# Side-chain swaps in a nanobody designed against a DUF930 protein

Target, a DUF930 domain-containing protein from Pseudomonadota: MSRRFMMAVGLGFLLAPAASAAPLEDTLAKMSPEFRAHQVCILRGLTAVRQEPALRKADRMKTSIFRPAVVEGTKLTASGGAVRAAGHWYALSFTCDLSGDWKKATSFSFVLGREIPQGDWERLGLWR

Starting nanobody (VHH): EVQLVESGGGLVQAGGSLRLSCVASGIIIEDLVMAWYRQPPGNERDWVATIFYKLTAYADSVKGRFTVSRDNAKNTLYLQMNSLEPEDTATYYCWDRRNKIWGQGTLVTVSS

Predicted structure:
């Protein structure tokens, strides 16, 4: 019995409230396309990670801590990302598919990795 | 070859306690999301508890009564079950989220 978000969520069907979706979409449209792709995938990724019961308090995500994320077409792949939950950072790899206008994530799948020791945070640009 | 082996189930009176164990082989559980599920007779598997490093979460029906923990040196996951109720009667399974591997299950029967 799998609780993986990839199997449960095949598109960004977790409805943002209509009001928050409109102002957020306007802000995203003003960003450069590559920066927008990262922000859209971070927002969707936090929602996806929060579906894991032990990570309900996830509140920050980085796409490119250990390695730069790669954008190819409408897909962002991060092999060296990280997520913070309840004051602890964990390695995170993920794949994020984007809509053609890059304003929405259409799918998100991830694999949690090791806790990143606090002694490594400063070097990696991570914070409490 | 990855295996998860549960033990510690049995018959217990309501109000009693049991501790379940799940010994893992072929993997190291320290950096995995590990969970307990239970399947009451004639029902689907229900989530019970999850642990990941220091983070834990529990189903509402077991909060305050059950505690998930692990011993990394023994590569073993635990479920301490206190104040057991007849509704806790089920086969209990441990689960490795990354590899999608279930244990064989251990039966807990809580009599009134």
């Amino acid at each position: 019995m799998s609780r993986r978000f990839m199997m449960a969520v095949g598109l960004g069907f977790l409805l943002a409230p209509a009001a928050s979706a409109a102002p957020l979409e306007d802000t995203l449209a003003k960003m450069s396309p590559e920066f927008r792709a990262h922000q859209v995938c971070i927002l969707r990724g936090l929602t996806a990670v929060r579906q894991e019961p032990a990570l309900r308090k996830a509140d920050r995500m980085k796409t490119s801590i250990f390695r730069p994320a790669v954008v190819e077409g409408t897909k962002l792949t991060a092999s060296g990302g990280a997520v913070r939950a309840a004051g602890h950072w964990y390695a995170l790899s993920f794949t994020c598919d984007l809509s053609g206008d890059w304003k929405k994530a259409t799918s998100f799948s991830f694999v949690l990795g090791r806790e990143i020791p606090q002694g490594d945070w400063e070097r990696l640009g991570l914070w409490r | 070859e990855v295996q998860l082996v549960e033990s510690g189930g049995g018959l217990v009176q309501a109000g009693g306690s049991l501790r379940l164990s799940c010994v893992a082989s072929g993997i190291i559980i320290e950096d995995l999301v590990m969970a307990w599920y239970r399947q009451p007779p004639g029902n689907e598997r229900d989530w019970v508890a999850t642990i990941f490093y220091k983070l834990t979460a529990y189903a509402d029906s077991v909060k305050g009564r059950f505690t998930v923990s692990r011993d990394n040196a023994k590569n073993t996951l635990y479920l301490q079950m206190n104040s057991l109720e007849p509704e806790d009667t089920a086969t209990y399974y441990c689960w490795d989220r990354r590899n999608k591997i279930w244990g064989q299950g251990t039966l807990v029967t809580v009599s009134s």

The site combines strand residues of the target (A85, H88, Y90 and V111 to R114) with loop residues (E52 to R56, A86 and E115). Numbering is sequential along each chain and follows no antibody scheme.

In the starting design, CDR2 supplies much of the interface. The binder's F52 rests on target L55, Y90 and L112, while its Y53 lies against Y90, R114 and E115 and hydrogen-bonds to the E115 backbone. Binder L55 meets target A54, L55 and Y90, and binder W47 and A57 both contact P53. In CDR1, D31 lies against target R114. In CDR3, R97 forms a salt bridge with target E52, and R98 hydrogen-bonds to the backbone of L112.

Nothing here is measured: the structures are computed, and each swap's effect is inferred from the predicted interface. Every step is made on, and compared with, the best design so far, called the template.

## Step 1: T50S

T50S raises predicted affinity and enters the template. Threonine and serine at this CDR2 position both only graze target E52, P53 and A54. The gains lie elsewhere, as binder V33 now packs against E52 and binder R97 against F110. Removing a methyl group may let the two surfaces settle closer together.

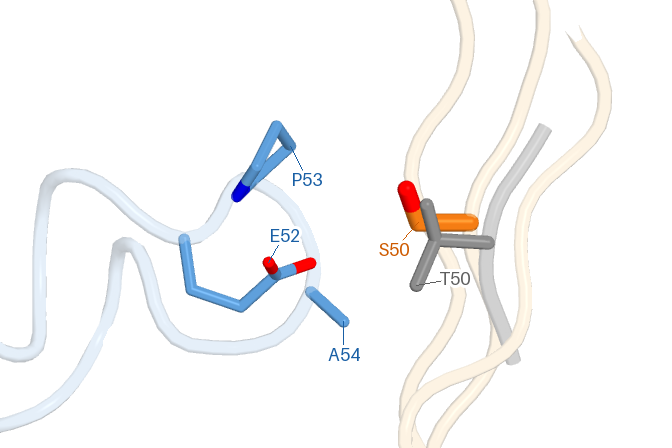
T50S beside target E52, P53 and A54, with the old side chain in gray, the new one in orange and target residues in blue. These views use one predicted model apiece and draw its polar contacts as dashes; the text follows the consensus of the predictions, so the two can differ.

## Step 2: S50F

S50F is predicted to be severely damaging, so serine stays. The variant has no reliable docked arrangement from which to read contacts. Serine's light touch on target E52, P53 and A54 might suggest a gap to fill, but there is probably too little room for a phenyl ring.

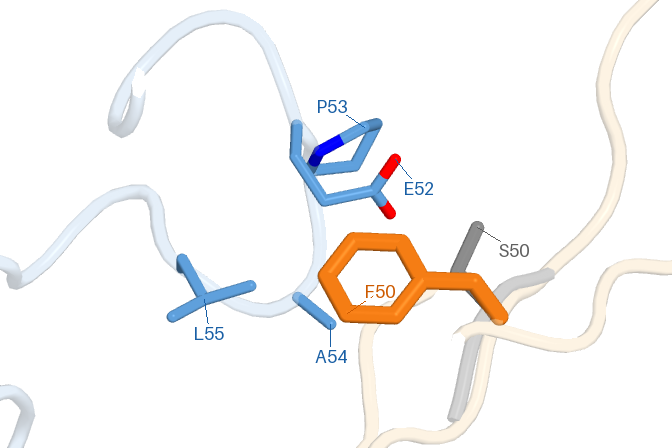
S50F placed on the template's pose, with target E52, P53, A54 and L55.

## Step 3: Y53L + K54Y

Y53L + K54Y underperforms badly in silico and is dropped. In the template, binder Y53 spreads across target Y90, R114 and E115, while its CDR2 neighbor K54 just brushes H88. The variant cannot be placed with confidence. Losing the flat ring at 53 is a plausible cause, although the bulky tyrosine at 54 could also contribute.

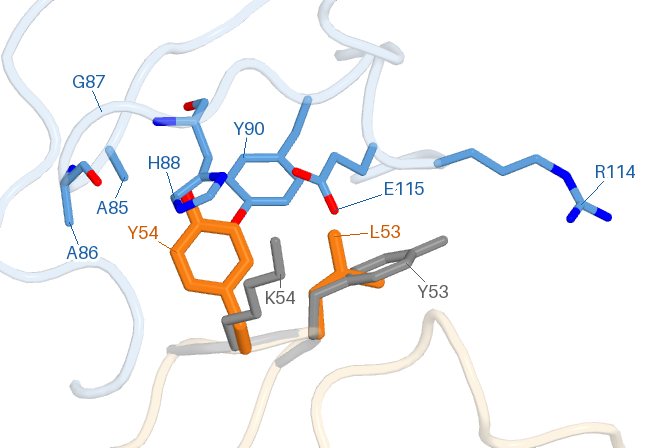
Y53L + K54Y overlaid on the template's pose, near target H88, Y90, R114 and E115.

## Step 4: I51W + Y58L

With I51W + Y58L, predicted affinity falls steeply, and the template is unchanged. Binder I51 hardly reaches target A54, and Y58 has no consistent target contact, so the contacts do not explain why the docking becomes uncertain. These residues may instead support the shape of CDR2.

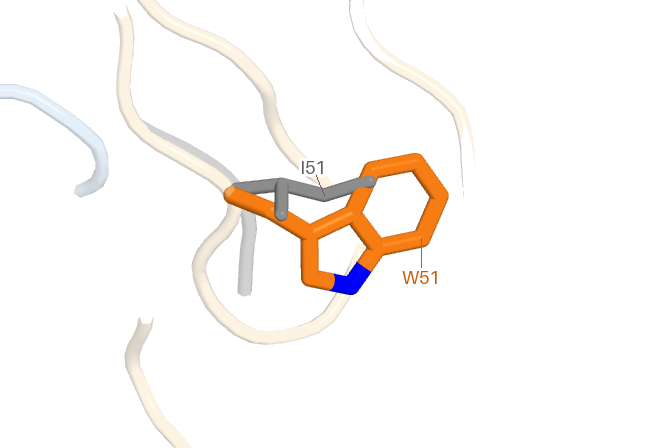
I51W on the template's pose, with no target residue close enough to be drawn.

## Step 5: Y53H + R97Q

Y53H + R97Q is predicted to be advantageous, and both swaps are carried forward. Histidine keeps the contacts with target Y90 and R114, gives up the one with E115, and hydrogen-bonds to the G113 backbone. Nearby, binder D31 gains contact with G113, and binder K54 forms a salt bridge with E115. A smaller ring with polar nitrogens may fit this stretch of backbone better.

In CDR3, glutamine loses arginine's salt bridge with target E52 and its packing against F110, leaving only a faint contact with E52. That salt bridge is evidently dispensable in this combination, but neither swap can be credited alone.

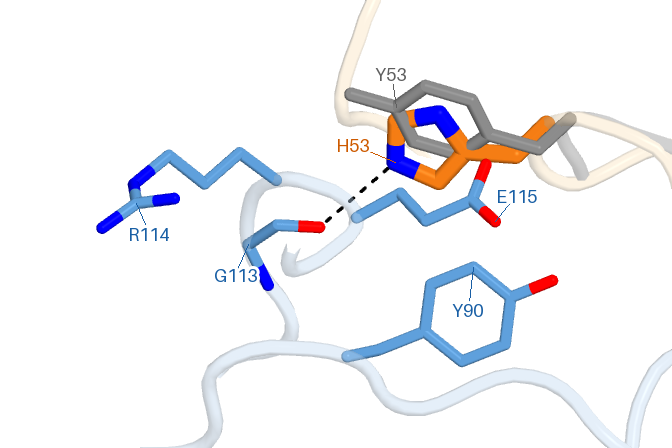
Y53H with target Y90, G113, R114 and E115.

## Step 6: V33E + S50R

V33E + S50R is expected to reduce affinity sharply and is not kept. In the current template, V33 of CDR1 lightly touches target E52, L55 and L112, and S50 skims P53 and A54. No dependable complex emerges for the variant. Glutamate would bring a negative charge close to E52, and arginine may crowd position 50 as phenylalanine appears to.

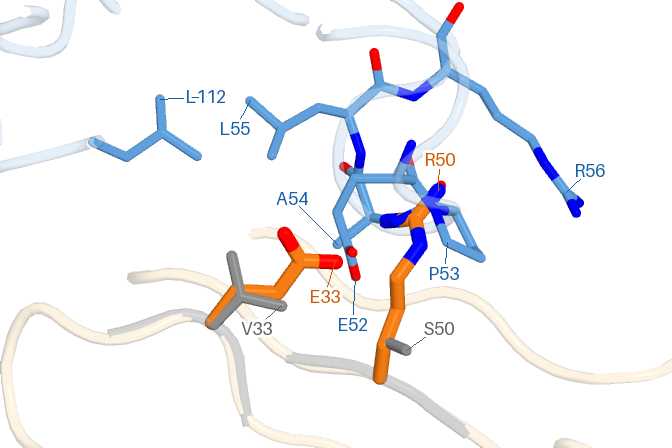
V33E + S50R laid onto the template's pose, with target E52 to R56 and L112.

## Step 7: A57D

A57D is predicted to be very harmful, and alanine is retained. This CDR2 residue packs against target P53, whereas the aspartate variant has no trustworthy pose. A methyl group suits proline's nonpolar ring. A carboxylate there would probably shed water without gaining a partner, even with target R56 in the vicinity.

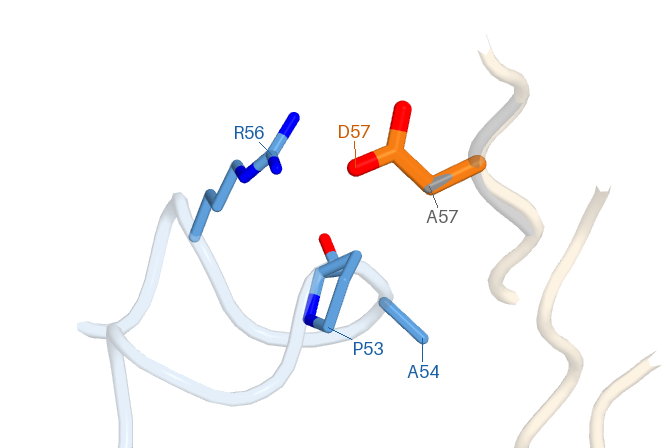
A57D on the template's pose, beside target P53, A54 and R56.

## Step 8: D31W + F52L

Predicted affinity drops far below the template's with D31W + F52L, which is discarded. Binder D31 lies against target G113 and R114, and binder F52 spans the hydrophobic patch of L55, Y90 and L112. The variant's placement is unresolved. Leucine may cover too little of the patch, while tryptophan adds bulk and removes a negative charge beside R114.

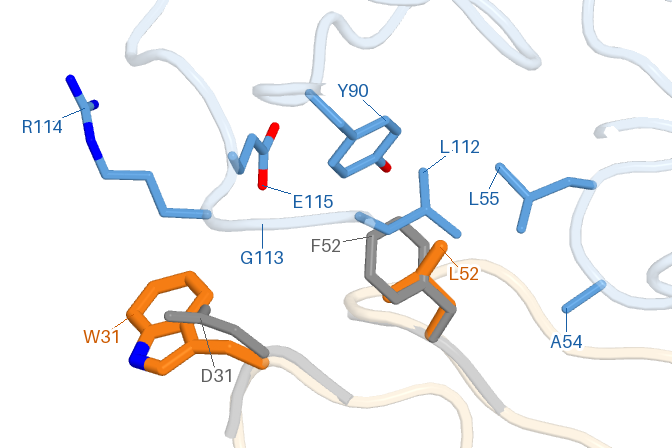
D31W + F52L overlaid on the template's pose, with target L55, Y90, L112, G113 and R114.

## Step 9: S50R + F52L

S50R + F52L also underperforms by a wide margin in silico, yielding no convincing complex and leaving the template as it is. It combines a long, charged side chain beside target P53 and A54 with the loss of the ring that covers L55, Y90 and L112. Both swaps have appeared only in damaging pairs, so their separate costs are unknown.

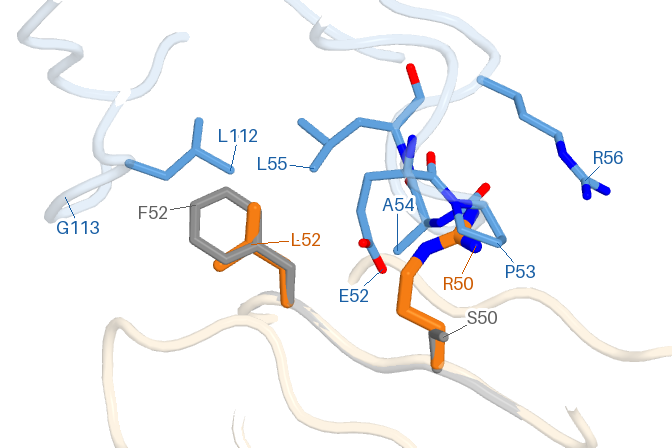
S50R + F52L placed on the template's pose, with target E52 to R56 and L112.

## Step 10: I51M + R98K

I51M + R98K is expected to reduce affinity and is set aside. Methionine, like isoleucine, makes only marginal contact with target A54. Lysine at 98 still packs against target V111 but lacks arginine's hydrogen bond to the L112 backbone. This suggests that the reach and geometry of the guanidinium group matter beyond its charge, though I51M may share the cost.

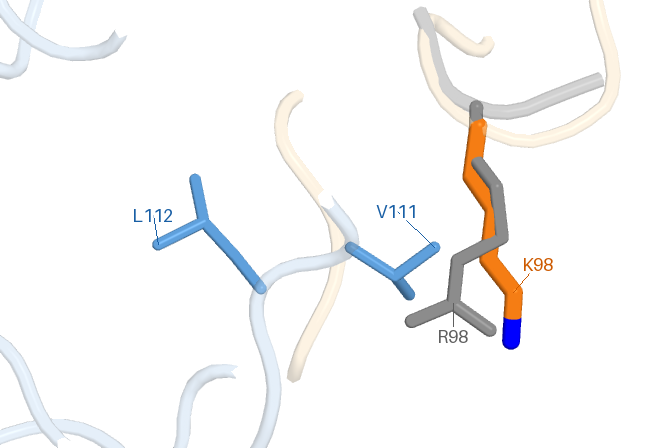
R98K beside target V111 and L112.

## Step 11: H53G

H53G is predicted to be highly damaging, so histidine remains. Glycine makes no lasting contact with the target: the packing against Y90 and R114 disappears, along with the hydrogen bond to G113. Binder D31 also loses its contact with G113. This single swap indicates that the side chain at 53 is an anchor and may help position CDR1.

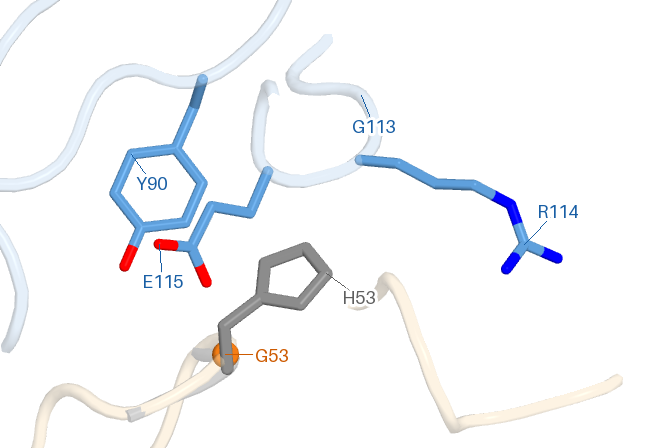
H53G with target Y90, G113, R114 and E115.

## Step 12: V33S + H53V

Predicted affinity falls with V33S + H53V, and neither swap is adopted. Serine at 33 turns a glancing contact into a hydrogen bond with target E52, and binder W47 gains packing against R56. Valine at 53, however, holds only Y90, losing R114 and the G113 hydrogen bond, while D31 again parts from G113. The losses around 53 probably outweigh any gain at 33.

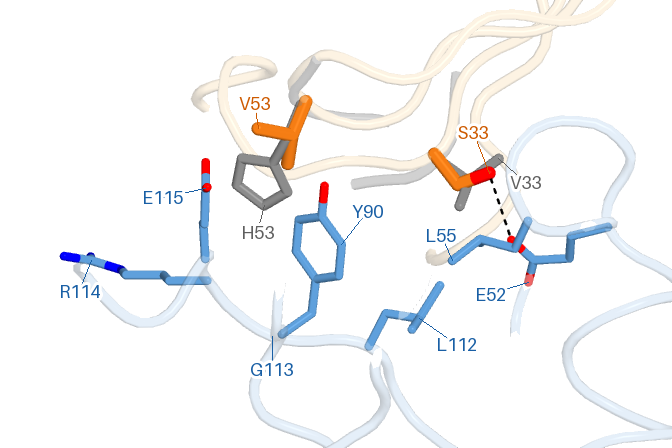
V33S + H53V with target E52, L55, Y90, L112, G113 and R114.

## Step 13: H53K + R98L

H53K + R98L is expected to reduce affinity greatly and is rejected. It replaces two residues that hydrogen-bond to the target backbone, H53 at G113 and R98 at L112, and the docking becomes unreliable. Leucine's side chain cannot donate a hydrogen bond, and lysine would put a positive charge near target R114.

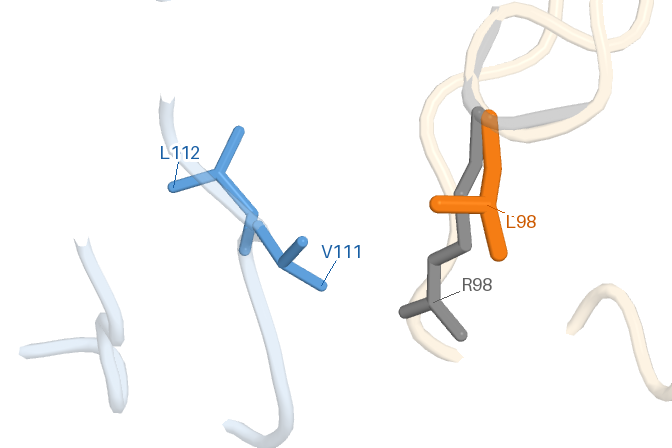
R98L on the template's pose, beside target V111 and L112.

## Step 14: S50N + R98L

S50N + R98L is predicted to be strongly harmful, and the template stands. No well-defined complex results, even with H53 intact. Leucine probably forfeits R98's bond to target L112, while asparagine takes more room than serine beside P53 and A54. Either change could account for the result.

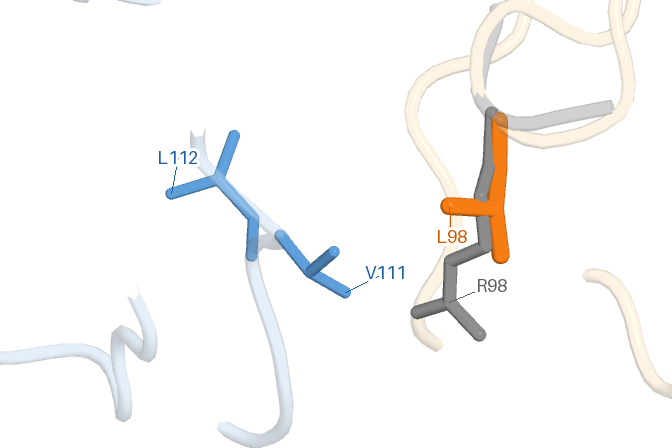
R98L overlaid on the template's pose, with target V111 and L112.

## Step 15: S50T + K54E

S50T + K54E lowers predicted affinity drastically and is not carried forward. Binder K54 packs against target H88 and pairs with E115, so glutamate would turn attraction into repulsion. The variant has no credible pose to confirm this. Charge reversal is nevertheless the likelier cause, since the starting design docks with threonine at 50.

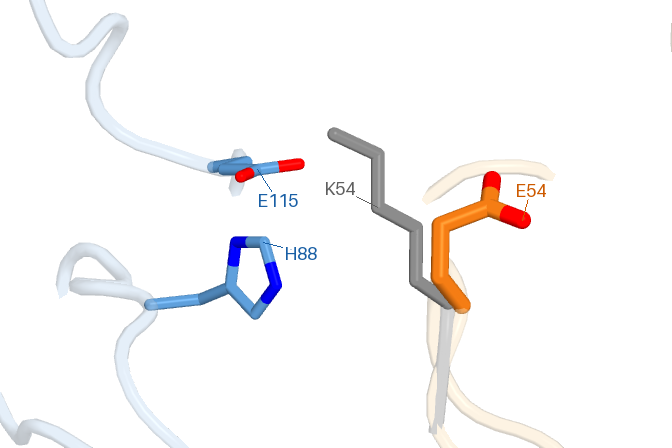
K54E placed on the template's pose, near target H88 and E115.

## Step 16: H53R

H53R underperforms heavily in silico, and histidine is kept. Arginine can donate hydrogen bonds, yet the variant finds no secure placement on the target. Its length and positive charge may be poorly suited to the space by Y90, G113 and R114, where histidine fits a compact, mostly neutral ring.

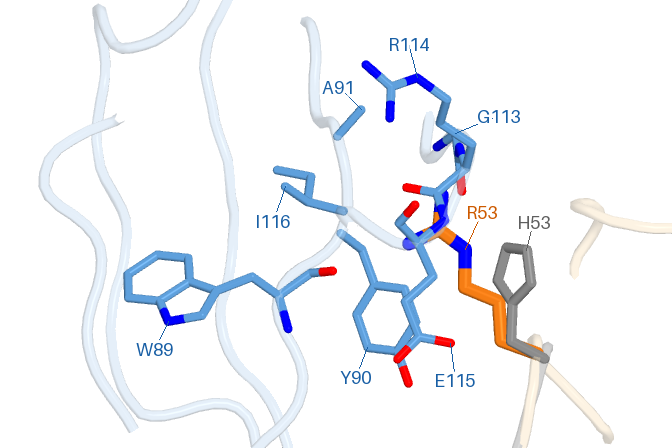
H53R laid onto the template's pose, with target Y90, G113, R114 and E115.

## Step 17: E30R + V33N

E30R + V33N is expected to enhance affinity and becomes the template. Asparagine at 33 replaces valine's faint contacts with a hydrogen bond to target E52, and binder W47 gains packing against R56. Both features also appear with V33S + H53V, but here H53 is preserved. A small, neutral donor seems to suit the E52 carboxylate. Neither glutamate nor arginine at 30, in CDR1, contacts the target consistently, although an indirect benefit from that swap cannot be excluded.

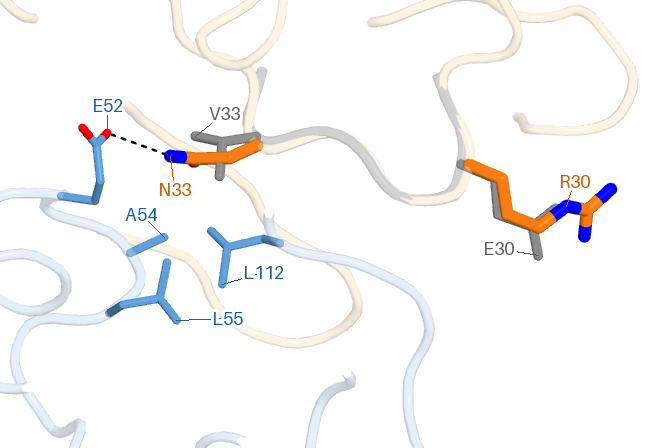
E30R + V33N with target E52, A54, L55 and L112.

## Step 18: I51V + R98F

I51V + R98F is predicted to be harmful and is left out. Valine grazes target A54 much as isoleucine does. Phenylalanine at 98 packs against target L112 but gives up both the V111 contact and the backbone hydrogen bond, and binder W47 loses its contact with R56. Nonpolar packing appears to be an inadequate substitute for arginine's bond, though I51V may play a part.

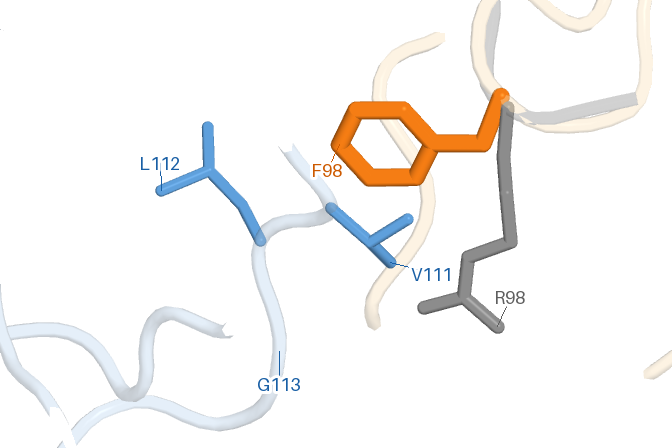
I51V's partner swap, R98F, beside target V111, L112 and G113.

## Step 19: S50I

With S50I, predicted affinity falls sharply, and serine stays in place. The variant's docking is too uncertain to show what replaces serine's light contact with target P53 and A54. A branched, nonpolar side chain probably crowds this loop, consistent with the result for phenylalanine and the preference for serine over threonine.

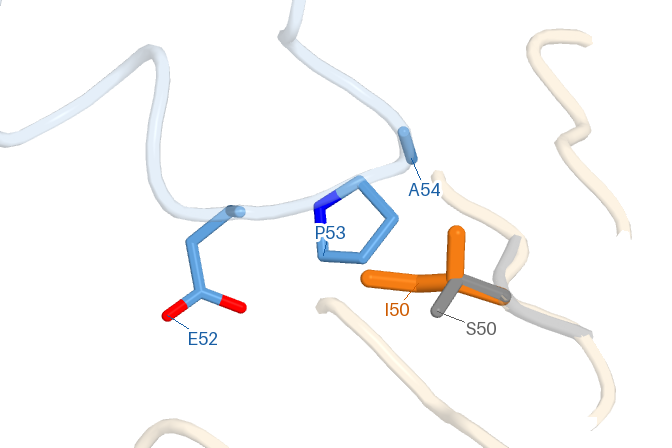
S50I on the template's pose, with target E52, P53 and A54.

## The resulting design

The best design is the template from step 17, carrying E30R + V33N + T50S + Y53H + R97Q. It far outperforms the starting nanobody in silico, and its interface is predicted with confidence.

Final sequence: EVQLVESGGGLVQAGGSLRLSCVASGIIIRDLNMAWYRQPPGNERDWVASIFHKLTAYADSVKGRFTVSRDNAKNTLYLQMNSLEPEDTATYYCWDQRNKIWGQGTLVTVSS

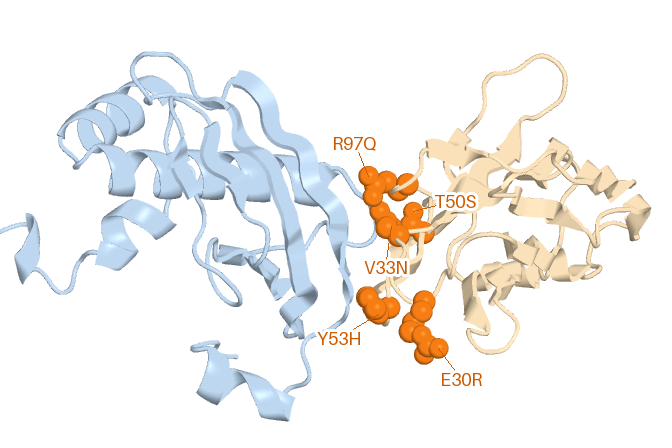
The final complex, with the target in pale blue, the binder in pale orange and side chains that differ from the start as orange spheres.

## What the predictions favor against this target

The predictions favor a CDR2-centered interface with a nonpolar core. The binder's F52 covers target L55, Y90 and L112, its L55 meets A54 and Y90, and its W47 and A57 pack against P53. A57 has direct support from a single swap, whereas F52 is altered only in pairs, and W47 and L55 are untested.

Around this core, the models favor well-placed polar groups. Position 53 prefers a ring, with histidine packing against target Y90 and R114 and bonding to the G113 backbone. Arginine at 98 bonds to the L112 backbone, and no design that replaces it matches its template. Binder K54 supplies a positive charge for target E115, and D31 sits against G113 and R114. Target E52 is met by neutral amides, a hydrogen bond from N33 and packing from Q97, with no need for the original salt bridge.

The clearest things to avoid are side chains larger than serine at 50, glycine or arginine at 53, and aspartate at 57. Evidence from paired swaps also argues against acidic residues at 33 or 54, leucine at 52 and tryptophan at 31, and gives no reason to change I51. Light contact alone is a poor guide to spare room: beside the target's P53 and A54, the smallest residue tried at position 50 has the best predicted affinity.